The target is the bacterial ribosomal silencing factor RsfS.

Target sequence: MHCLTTEKSHLAINSKERVQSCIDACHSRNALDVVALDISGLTTIADYFIICSGTSEIQMRAVAEAVEDVFDKEKLPCRREGTGKWLLVDGGDVIIHIFHEDTRRFYELEKLWADAKVMGD

Starting nanobody, numbered sequentially along the chain: QVQLQESGGGLVQAGGSLRLSCAASGSEYSIDLMGWYRQAPGKQRELVAVIFDGAIYYADSVKGRFTISRDNAKNTVYLQMDSLRPEDTAVYYCNAGDLINLHGNYWGQGTQVTVSS

Here is the predicted structure of the unmutated complex.
């Protein structure tokens, strides 16, 4: 049985599937401009960054909570960092950055990572 | 708390070169992102170059002319600036951070680069 393992109930969800669940969680709370970046070939820190925005700190916290639920349902550890206009949910292999729109515009984080995906592919 | 110390700015003629250095000290957290930004008089800050765990990115305006590098043993980032143009005149700021813990978004005091025609 173990040699013929099905993908259904006993397999760990891989990072790509978790990225999609986190994207869906962001959208479920109306996060804006959700971008996922594959950094797995570029660093050992994480496999994926997800970057999104909210229009208020209340919405940003709701987005973070929805993302944390993805990890909780999978029984995987995660932690929240940051306050105010920049939040982060660290799930180890997937890291989610949640900005207020103004703060995102200031740092331009996803713009910096666009070249990395091209170079790291 | 991280302290950033920039050096290497100055006055140079167009076509010349300068090398900026930024040494990081006092870090109680890992620093995984280091980079250079610049701000010309009357303009908004713009990204020049960034290095993250070996991956390197340049603004289009400096590609092929500027080279960023990092010496992990000295915890120092460098910006080699070649073929300098008057439009490169700006205050250059070192930036360092920890994108995983968000415990710092550290800035240096800036170093002036002036390129005369």
């Amino acid at each position: 049985m173990h040699c013929l393992t099905t993908e259904k109930s006993h397999l760990a969800i891989n990072s790509k599937e978790r990225v999609q669940s986190c994207i869906d969680a962001c959208h479920s709370r109306n996060a804006l401009d959700v971008v996922a970046l594959d950094i797995s070939g570029l660093t050992t820190i994480a496999d994926y960054f997800i970057i999104c925005s909210g229009t208020s700190e209340i919405q940003m916290r709701a987005v973070a909570e929805a993302v944390e639920d993805v990890f909780d349902k999978e029984k995987l550890p995660c932690r929240r960092e940051g306050t105010g206009k920049w939040l982060l949910v660290d799930g180890g292999d997937v890291i989610i950055h949640i900005f207020h729109e103004d703060t995102r515009r200031f740092y331009e984080l996803e713009k910096l990572w666009a070249d990395a995906k091209v170079m790291g592919d | 708390q991280v302290q950033l110390q920039e050096s290497g700015g100055g006055l140079v003629q167009a076509g010349g070169s300068l090398r900026l250095s930024c040494a990081a000290s006092g870090s109680e957290y890992s620093i995984d992102l280091m980079g250079w930004y610049r701000q010309a008089p009357g303009k908004q800050r713009e990204l020049v170059a960034v290095i993250f765990d070996g991956a390197i990115y340049y603004a289009d305006s400096v590609k092929g002319r500027f080279t960023i590098s990092r010496d992990n043993a000295k915890n120092t980032v460098y910006l080699q600036m070649d073929s300098l143009r008057p439009e490169d005149t700006a205050v250059y700021y070192c930036n360092a951070g920890d994108l995983i813990n968000l415990h710092g978004n550290y800035w240096g005091q800036g170093t002036q680069v002036t390129v005369s025609s």

All structures and binding effects described here were predicted by computation, and none was measured.

## Mutant 1: Asp53Asn

Asp53, in the binder's CDR2, hydrogen-bonded to the target's Thr43 and the backbone of Thr44. With Asp53Asn, the binder was predicted to bind less avidly than the starting design, which remained the current lead. The mutant could not be placed reliably on the target. Asparagine keeps the shape but loses the charge, so the carboxylate was probably the better partner for this loop.

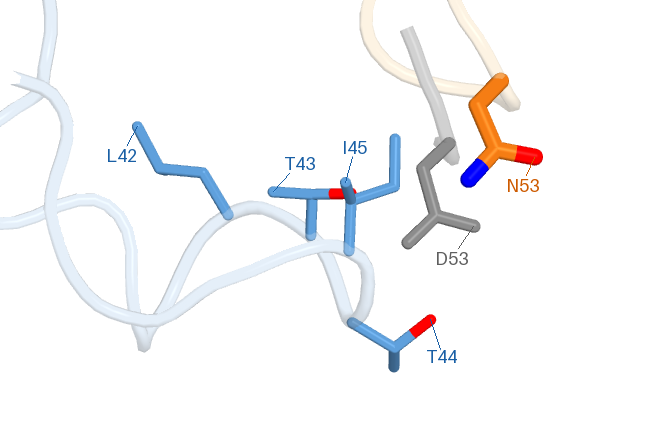
Asp53Asn beside target residues Leu42 to Ile45, with the old side chain gray, the new one orange and the target's residues blue. Each close-up shows one of several predicted models, with close polar atoms joined by dashes; some don't hold up in repeat predictions, and the text doesn't count them.

## Mutant 2: Phe52Met + Asp53Ser + Tyr57Lys

In CDR2, Phe52 lay against the target's Thr43, Ile45 and Trp113, Asp53 bonded to Thr43 and Thr44, and Tyr57 grazed Leu112. Next to the current lead, this mutant bound worse in the prediction. No dependable binding mode emerged. Losing aromatic surface and the carboxylate together could explain that, but the swaps could not be judged separately.

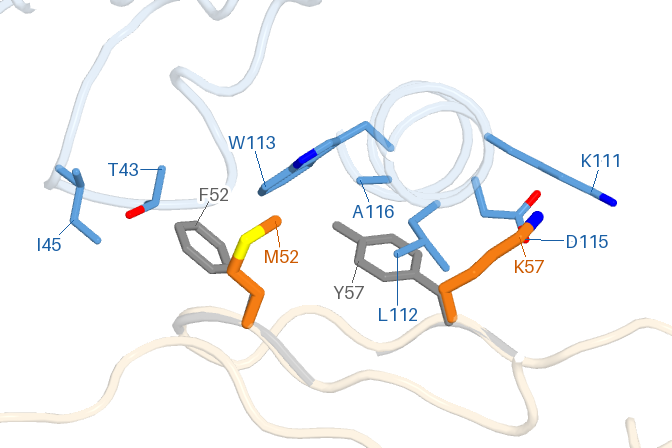
Phe52Met and Tyr57Lys laid onto the earlier pose, near the target's Thr43, Ile45, Leu112 and Trp113.

## Mutant 3: Ala55Arg

Ala55, also in CDR2, only brushed the target's Leu42. The swap greatly improved predicted binding, and the mutant became the current lead. Arg55 rested against the target's Leu42 and Trp113, hydrogen-bonded to the Leu112 backbone and formed a salt bridge with Asp115. Arginine likely suited the site because its stem could cover hydrophobic surface while its tip reached the acid. This apparently outweighed the loss of the binder's Asp53 hydrogen bonds and of Ile100's contact with the target's Ile45.

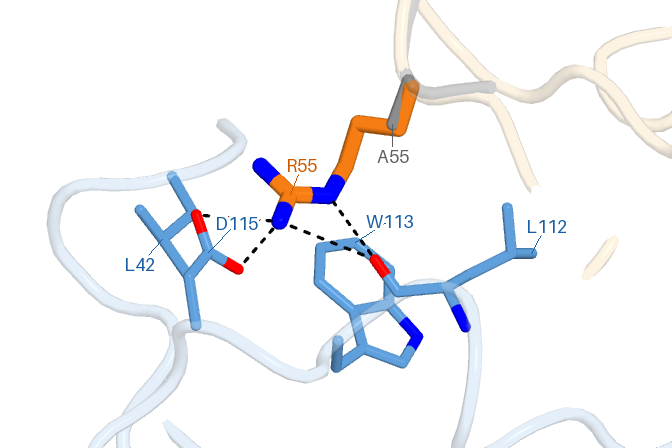
Ala55Arg with the target's Leu42, Leu112, Trp113 and Asp115, the old binder laid onto the new pose.

## Mutant 4: Leu33Ile + Ile100Arg + His103Asp

Leu33 in CDR1 skimmed the target's Leu112. In CDR3, Ile100 lay against the target's Ile95 and bonded to Arg79 through its own backbone, while His103 just reached Glu81. The combination came out as a likely better binder than the current lead, and replaced it.

Arg100 kept the old contacts and added a salt bridge to the target's Asp90, hydrogen bonds to the Ile45 and Gly92 backbones, and packing against Ile45 and Asp90. Ile33 remained peripheral, Asp103 sat close to the like-charged target Glu81, and the binder's Leu47 now met the target's Glu108. The arginine network was a plausible source of the gain, though this mutant did not isolate it.

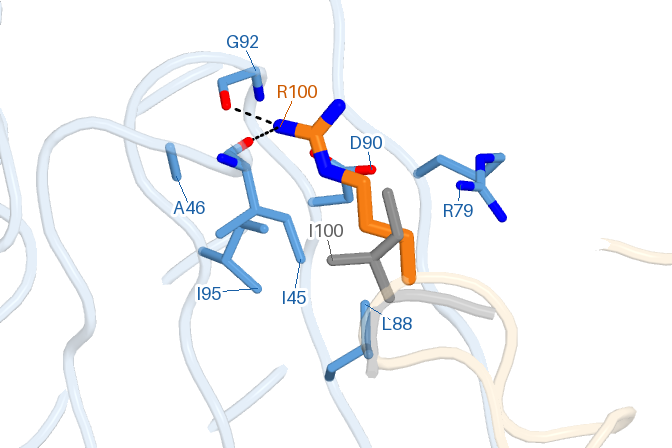
Ile100Arg among the target's Ile45, Arg79, Asp90, Gly92 and Ile95.

## Mutant 5: Asp53Glu

By now the binder's Asp53 made only glancing contact with the target's Leu42, Thr43 and Thr44. The Asp53Glu binder was expected to bind about as avidly as the current lead, and was not adopted. Glu53 hydrogen-bonded to the target's Thr43, and the binder's Trp107 settled against the target's Tyr107. A longer acid seemed acceptable here, with its extra flexibility perhaps offsetting the new contacts.

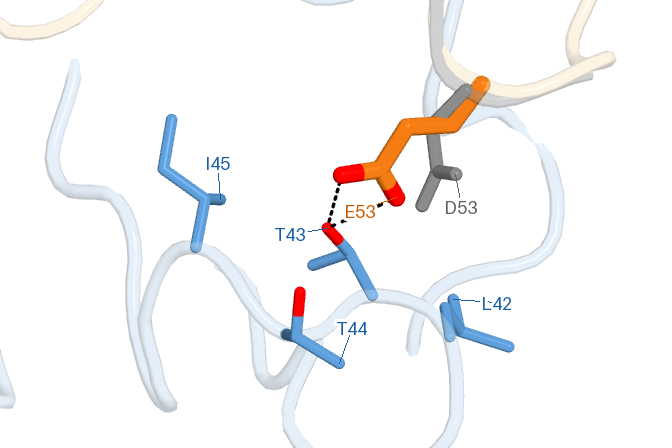
Asp53Glu alongside the target's Leu42, Thr43, Thr44 and Ile45.

## Mutant 6: Arg55Ile + Arg100Tyr + Asn101His

The binder's Arg55 and Arg100 held salt bridges to the target's Asp115 and Asp90, while Asn101 grazed Glu81. Compared with the current lead, this mutant was predicted to bind far worse. Its position on the target was uncertain. Neither isoleucine nor tyrosine can form a salt bridge, which offered a likely explanation without apportioning it among the swaps.

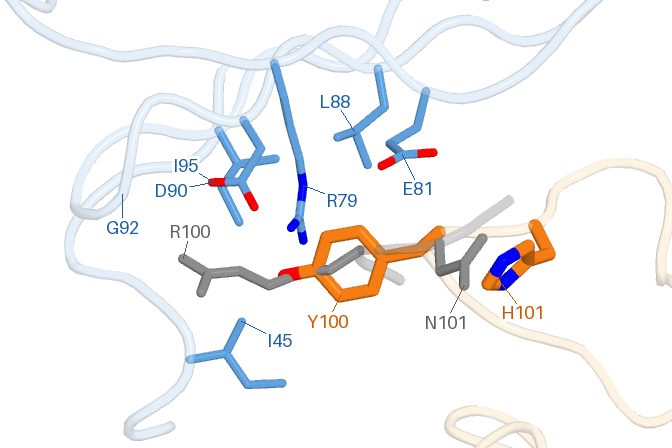
Arg100Tyr and Asn101His near the target's Arg79, Glu81, Asp90 and Ile95.

## Mutant 7: Asp53Arg + Arg55Glu + Leu102Gly

The binder's Asp53 lightly touched the target's Leu42 to Thr44, Arg55 paired with Asp115, and Leu102 in CDR3 covered Glu81, Gly82, Trp86, Leu87 and Leu88. Together the swaps severely impaired predicted binding. The binder docked differently, with Arg53 bridging to the target's Glu81, Glu55 meeting Thr43 and Ile45, and Gly102 making only faint contacts. Reversing charges while deleting a hydrophobic side chain probably left too little support for the original arrangement.

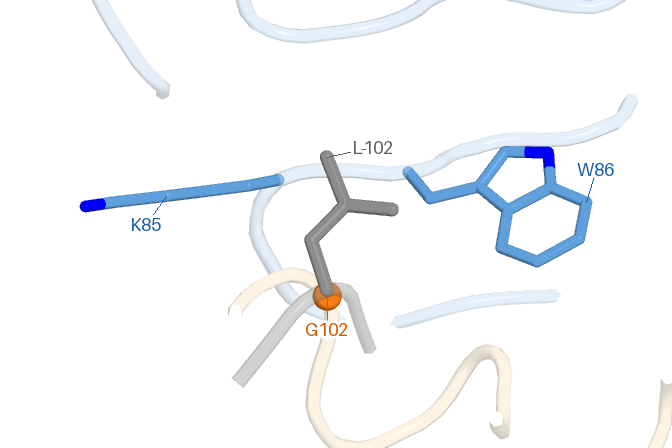
Leu102Gly by the target's Lys85 and Trp86, the old binder laid onto the new pose.

## Mutant 8: Ile33His

Ile33 in CDR1 sat at the fringe of the target's Leu109 and Leu112. Histidine here made for a likely poorer binder than the current lead. His33 kept no persistent contact, and the binder's Arg100 lost its packing against the target's Asp90, although Phe52 gained Leu112. A short, polar ring may have fitted poorly beside the leucines, but such light contacts explained little.

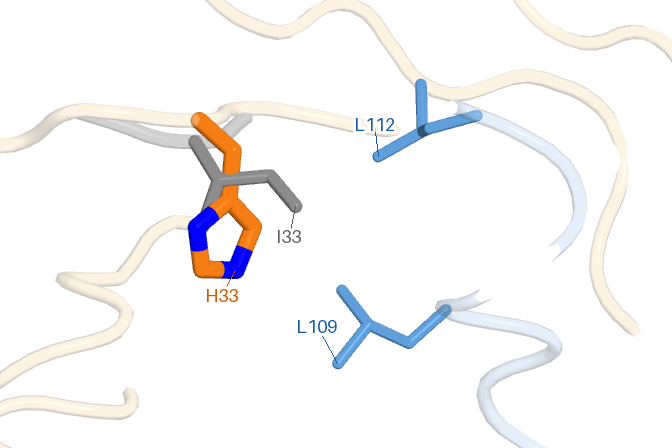
Ile33His facing the target's Leu109 and Leu112.

## Mutant 9: Arg100Phe

The binder's Arg100 engaged the target's Asp90, Ile45, Gly92, Ile95 and Arg79. With Arg100Phe, the binder was predicted to bind less avidly than the current lead. Phe100 still lay against the target's Ile45 and Ile95 and kept the main-chain bond to Arg79, but the salt bridge and the bonds to the Ile45 and Gly92 backbones disappeared. Hydrophobic bulk apparently did only part of arginine's job.

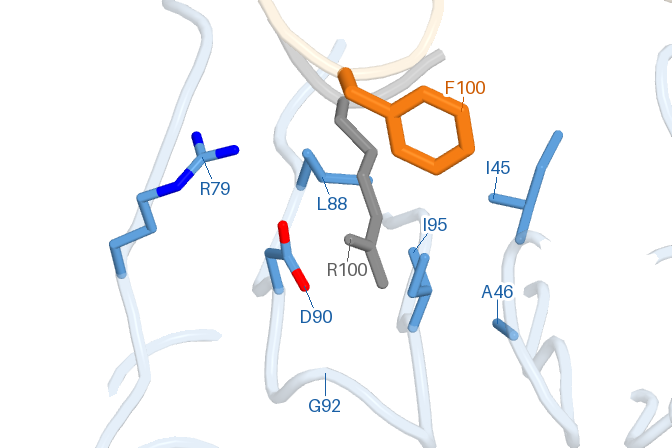
Arg100Phe amid the target's Ile45, Arg79, Asp90, Gly92 and Ile95.

## Mutant 10: Asp32Glu

Asp32 in CDR1 just reached the target's Ile45. Set against the current lead, the Asp32Glu mutant bound worse in the model. Glu32 made the same faint contact, so the contacts did not account for the drop.

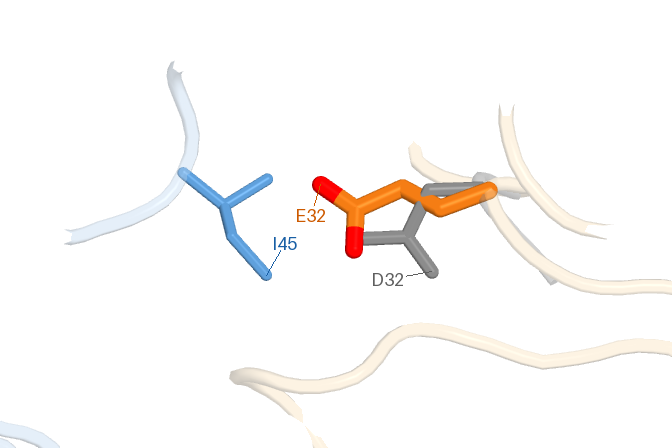
Asp32Glu next to the target's Ile45.

## Mutant 11: Arg55Ser

The binder's Arg55 lay across the target's Leu42 and Trp113 and bonded to Asp115 and the Leu112 backbone. Serine here weakened predicted binding relative to the current lead. Ser55 only skimmed the target's Leu112 and Trp113, and new packing by the binder's Phe52, Asp53 and Tyr57 did not compensate. Like the original alanine, serine presumably lacked the reach and charge this site favored.

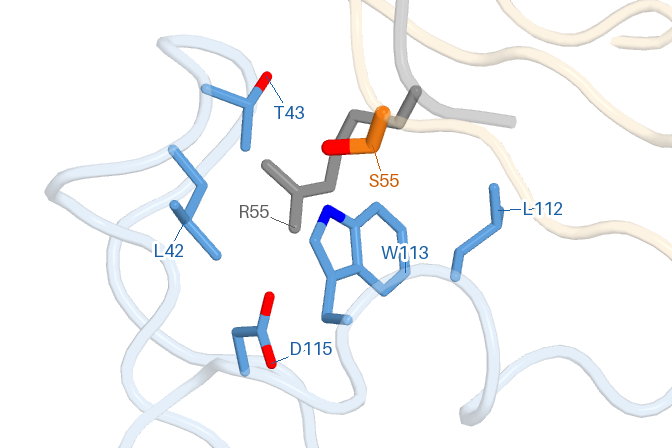
Arg55Ser near the target's Leu42, Leu112, Trp113 and Asp115.

## Mutant 12: Arg55Phe + Tyr57Lys + Leu102Ser

The binder's Arg55 paired with the target's Asp115, Tyr57 leaned on Lys111, and Leu102 covered the patch around Trp86. This mutant was likely a far poorer binder than the current lead. No trustworthy complex was obtained. The lost salt bridge, a lysine introduced near the target's Lys111 and reduced hydrophobic cover could all have contributed.

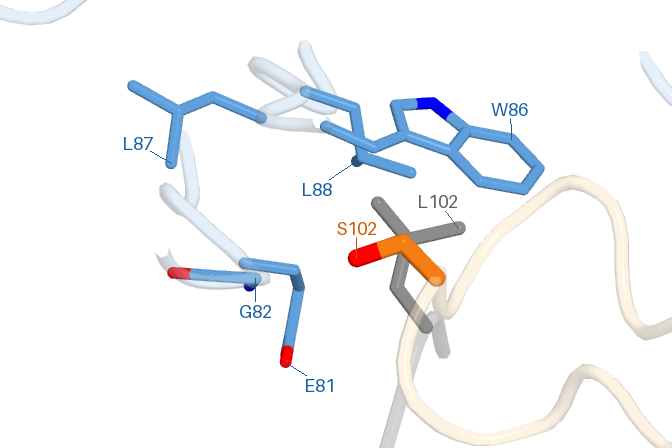
Leu102Ser with the target's Glu81, Gly82, Trp86, Leu87 and Leu88.

## Mutant 13: Arg100Asp

The binder's Arg100 reached between the target's Ile45 and Ile95 to pair with Asp90. The Arg100Asp binder was expected to bind far less avidly than the current lead. The pose shifted, leaving Asp100 in slight contact with the target's Gly84 and taking the binder's Leu102 off Glu81. Repulsion from the target's Asp90, together with lost packing, would explain why aspartate fared worse than phenylalanine.

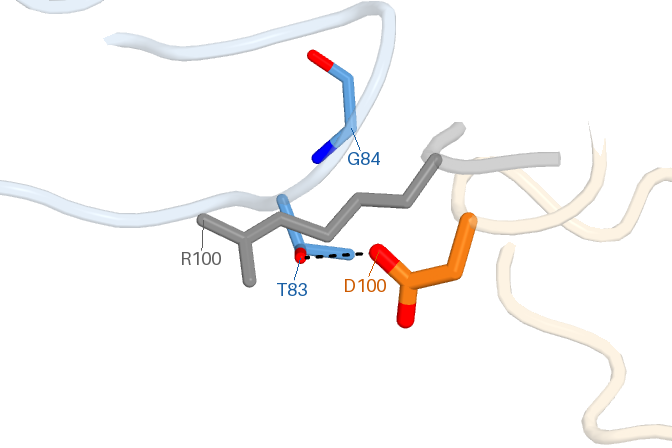
Arg100Asp near the target's Thr83 and Gly84, the old binder laid onto the new pose.

## Mutant 14: Tyr57Asp + Arg100Gln + Leu102Gly

The binder's Tyr57 rested on the target's Lys111, Arg100 bridged to Asp90, and Leu102 sat over Trp86 and its neighbors. Next to the current lead, the mutant bound far worse in the prediction. It found no convincing placement, probably because contacts were stripped from CDR2 and CDR3 at once.

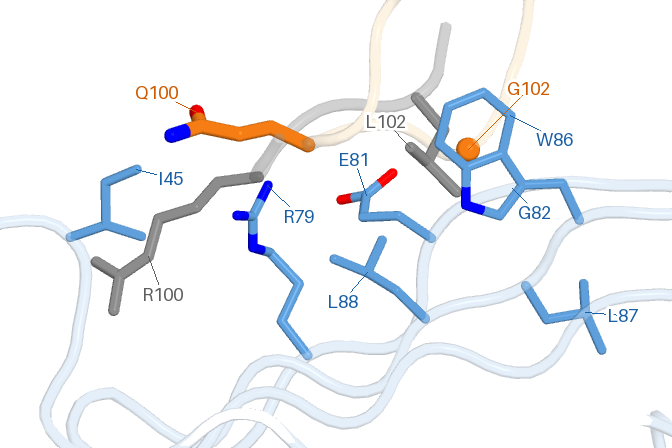
Arg100Gln and Leu102Gly near the target's Ile45, Arg79, Glu81, Trp86 and Leu88.

## Mutant 15: Leu99Arg

Leu99 in CDR3 nestled against the target's Trp86 and Leu109. The swap sharply reduced predicted binding compared with the current lead. Arg99 left those residues and lay against the target's Ile45, while the binder's Phe52 picked up Leu112. Unlike the arginines at 55 and 100, it found no acidic partner, and its charge was probably costly in these hydrophobic surroundings.

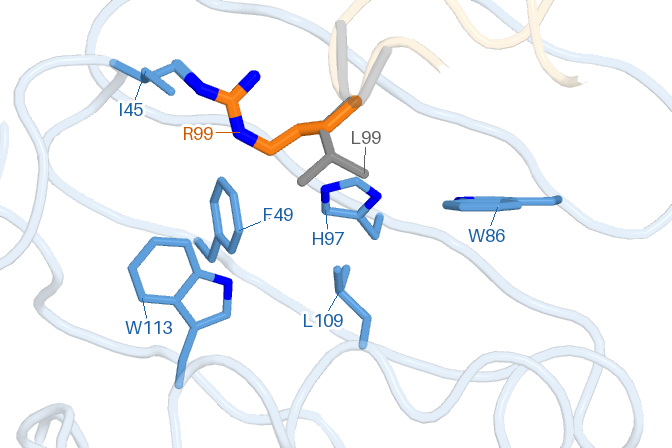
Leu99Arg among the target's Ile45, Phe49, Trp86, His97, Leu109 and Trp113.

## Mutant 16: Ile33Arg + Gly97Leu + Leu102Pro

The binder's Ile33 brushed the target's Leu109 and Leu112, Gly97 in CDR3 had no lasting contact, and Leu102 covered Glu81, Gly82 and Trp86 to Leu88. The combination was a likely better binder than the current lead and took its place.

Arg33 hydrogen-bonded to the backbone of the target's Tyr107 and lay along Leu112. Leu97 added hydrophobic contact with the target's Trp86 and Tyr107, and Pro102 kept leucine's partners except Leu87. The binder's Tyr37 and Asn101 gained hydrogen bonds to the target's Phe106 backbone and Glu81, respectively. Meanwhile Arg100 lost its packing on the target's Ile45 and its bond to Arg79, and Leu47 left Glu108. Added packing, longer reach and a proline-stiffened loop might each have helped, but none was tested alone.

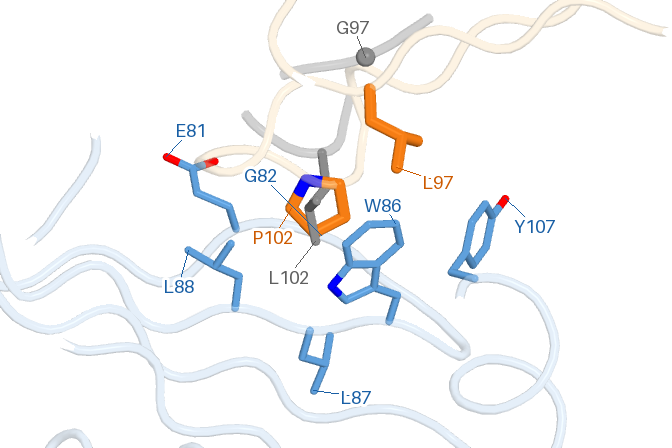
Leu102Pro and Gly97Leu against the target's Glu81, Gly82, Trp86, Leu88 and Tyr107.

## Mutant 17: Leu99Val

In the new lead, the binder's Leu99 contacted the target's Ile45 and Leu109. With Leu99Val, the binder was predicted to bind less avidly than the current lead. Val99 kept the target's Ile45 but lost Leu109, and extra packing by the binder's Phe52 and Asn105 did not make up for it. Valine was probably too short to span the site.

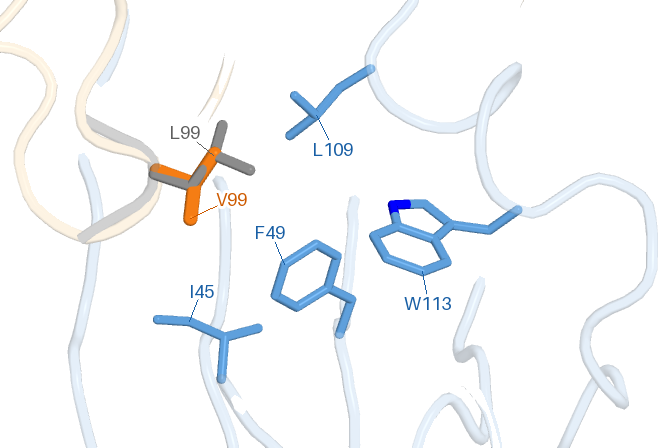
Leu99Val facing the target's Ile45, Phe49, Leu109 and Trp113.

## Mutant 18: Leu99Met

The binder's Leu99 again started against the target's Ile45 and Leu109. Beside the current lead, the Leu99Met mutant bound about equally well in the model and was not adopted. Met99 retained those partners and reached the target's Phe49 and Trp113, while the binder's Tyr57 hydrogen-bonded to Lys111. Methionine seemed to supply the necessary length and hydrophobicity, though the extra contacts brought no clear gain.

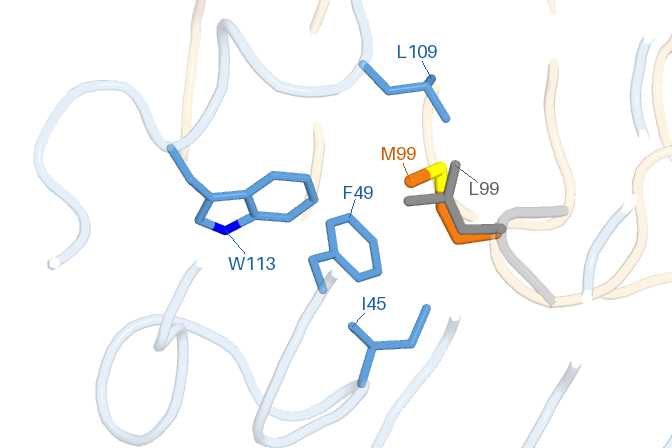
Leu99Met with the target's Ile45, Phe49, Leu109 and Trp113.

## What the predictions favor

The best design was mutant 16, which had a confidently modelled interface and was predicted to bind far better than the start. It carried Leu33Arg + Ala55Arg + Gly97Leu + Ile100Arg + Leu102Pro + His103Asp.

Its sequence: QVQLQESGGGLVQAGGSLRLSCAASGSEYSIDRMGWYRQAPGKQRELVAVIFDGRIYYADSVKGRFTISRDNAKNTVYLQMDSLRPEDTAVYYCNALDLRNPDGNYWGQGTQVTVSS

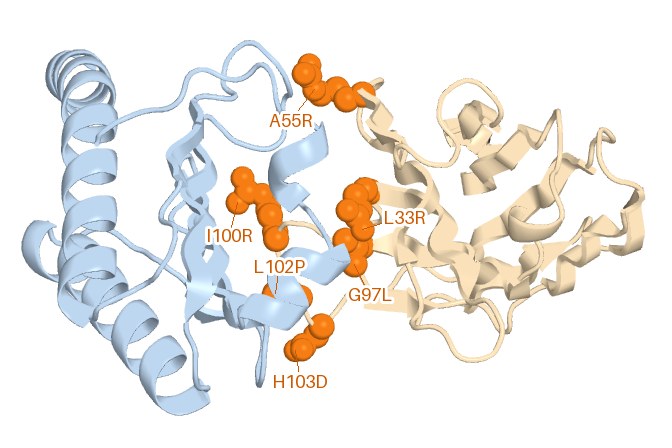
The final complex, with the target pale blue, the binder pale orange and side chains that differ from the start as orange spheres.

The predictions favored a binder that covered the target's hydrophobic surface and reached the acids beside it. The clearest preferences were for arginine at binder positions 55 and 100, pairing with the target's Asp115 and Asp90, and for a long, uncharged hydrophobic residue at 99, leucine or methionine, against Ile45 and Leu109. An acid at binder position 53 suited the target's Thr43 and Thr44.

The binder's Arg33, Leu97 and Pro102 were supported only as a set, contacting the target's Leu112, Tyr107 and the Trp86 patch. Its Phe52, against the target's Ile45 and Trp113, and its framework Tyr37, Arg45 and Trp107, around Phe106, also contributed to the modelled interface but were never varied alone.

In the binder, the predictions argued against small side chains at 55, an acid or phenylalanine at 100, arginine or valine at 99, asparagine at 53, histidine at 33 and glutamate at 32. Glycine or serine at 102 also looked risky, although they appeared only alongside other swaps.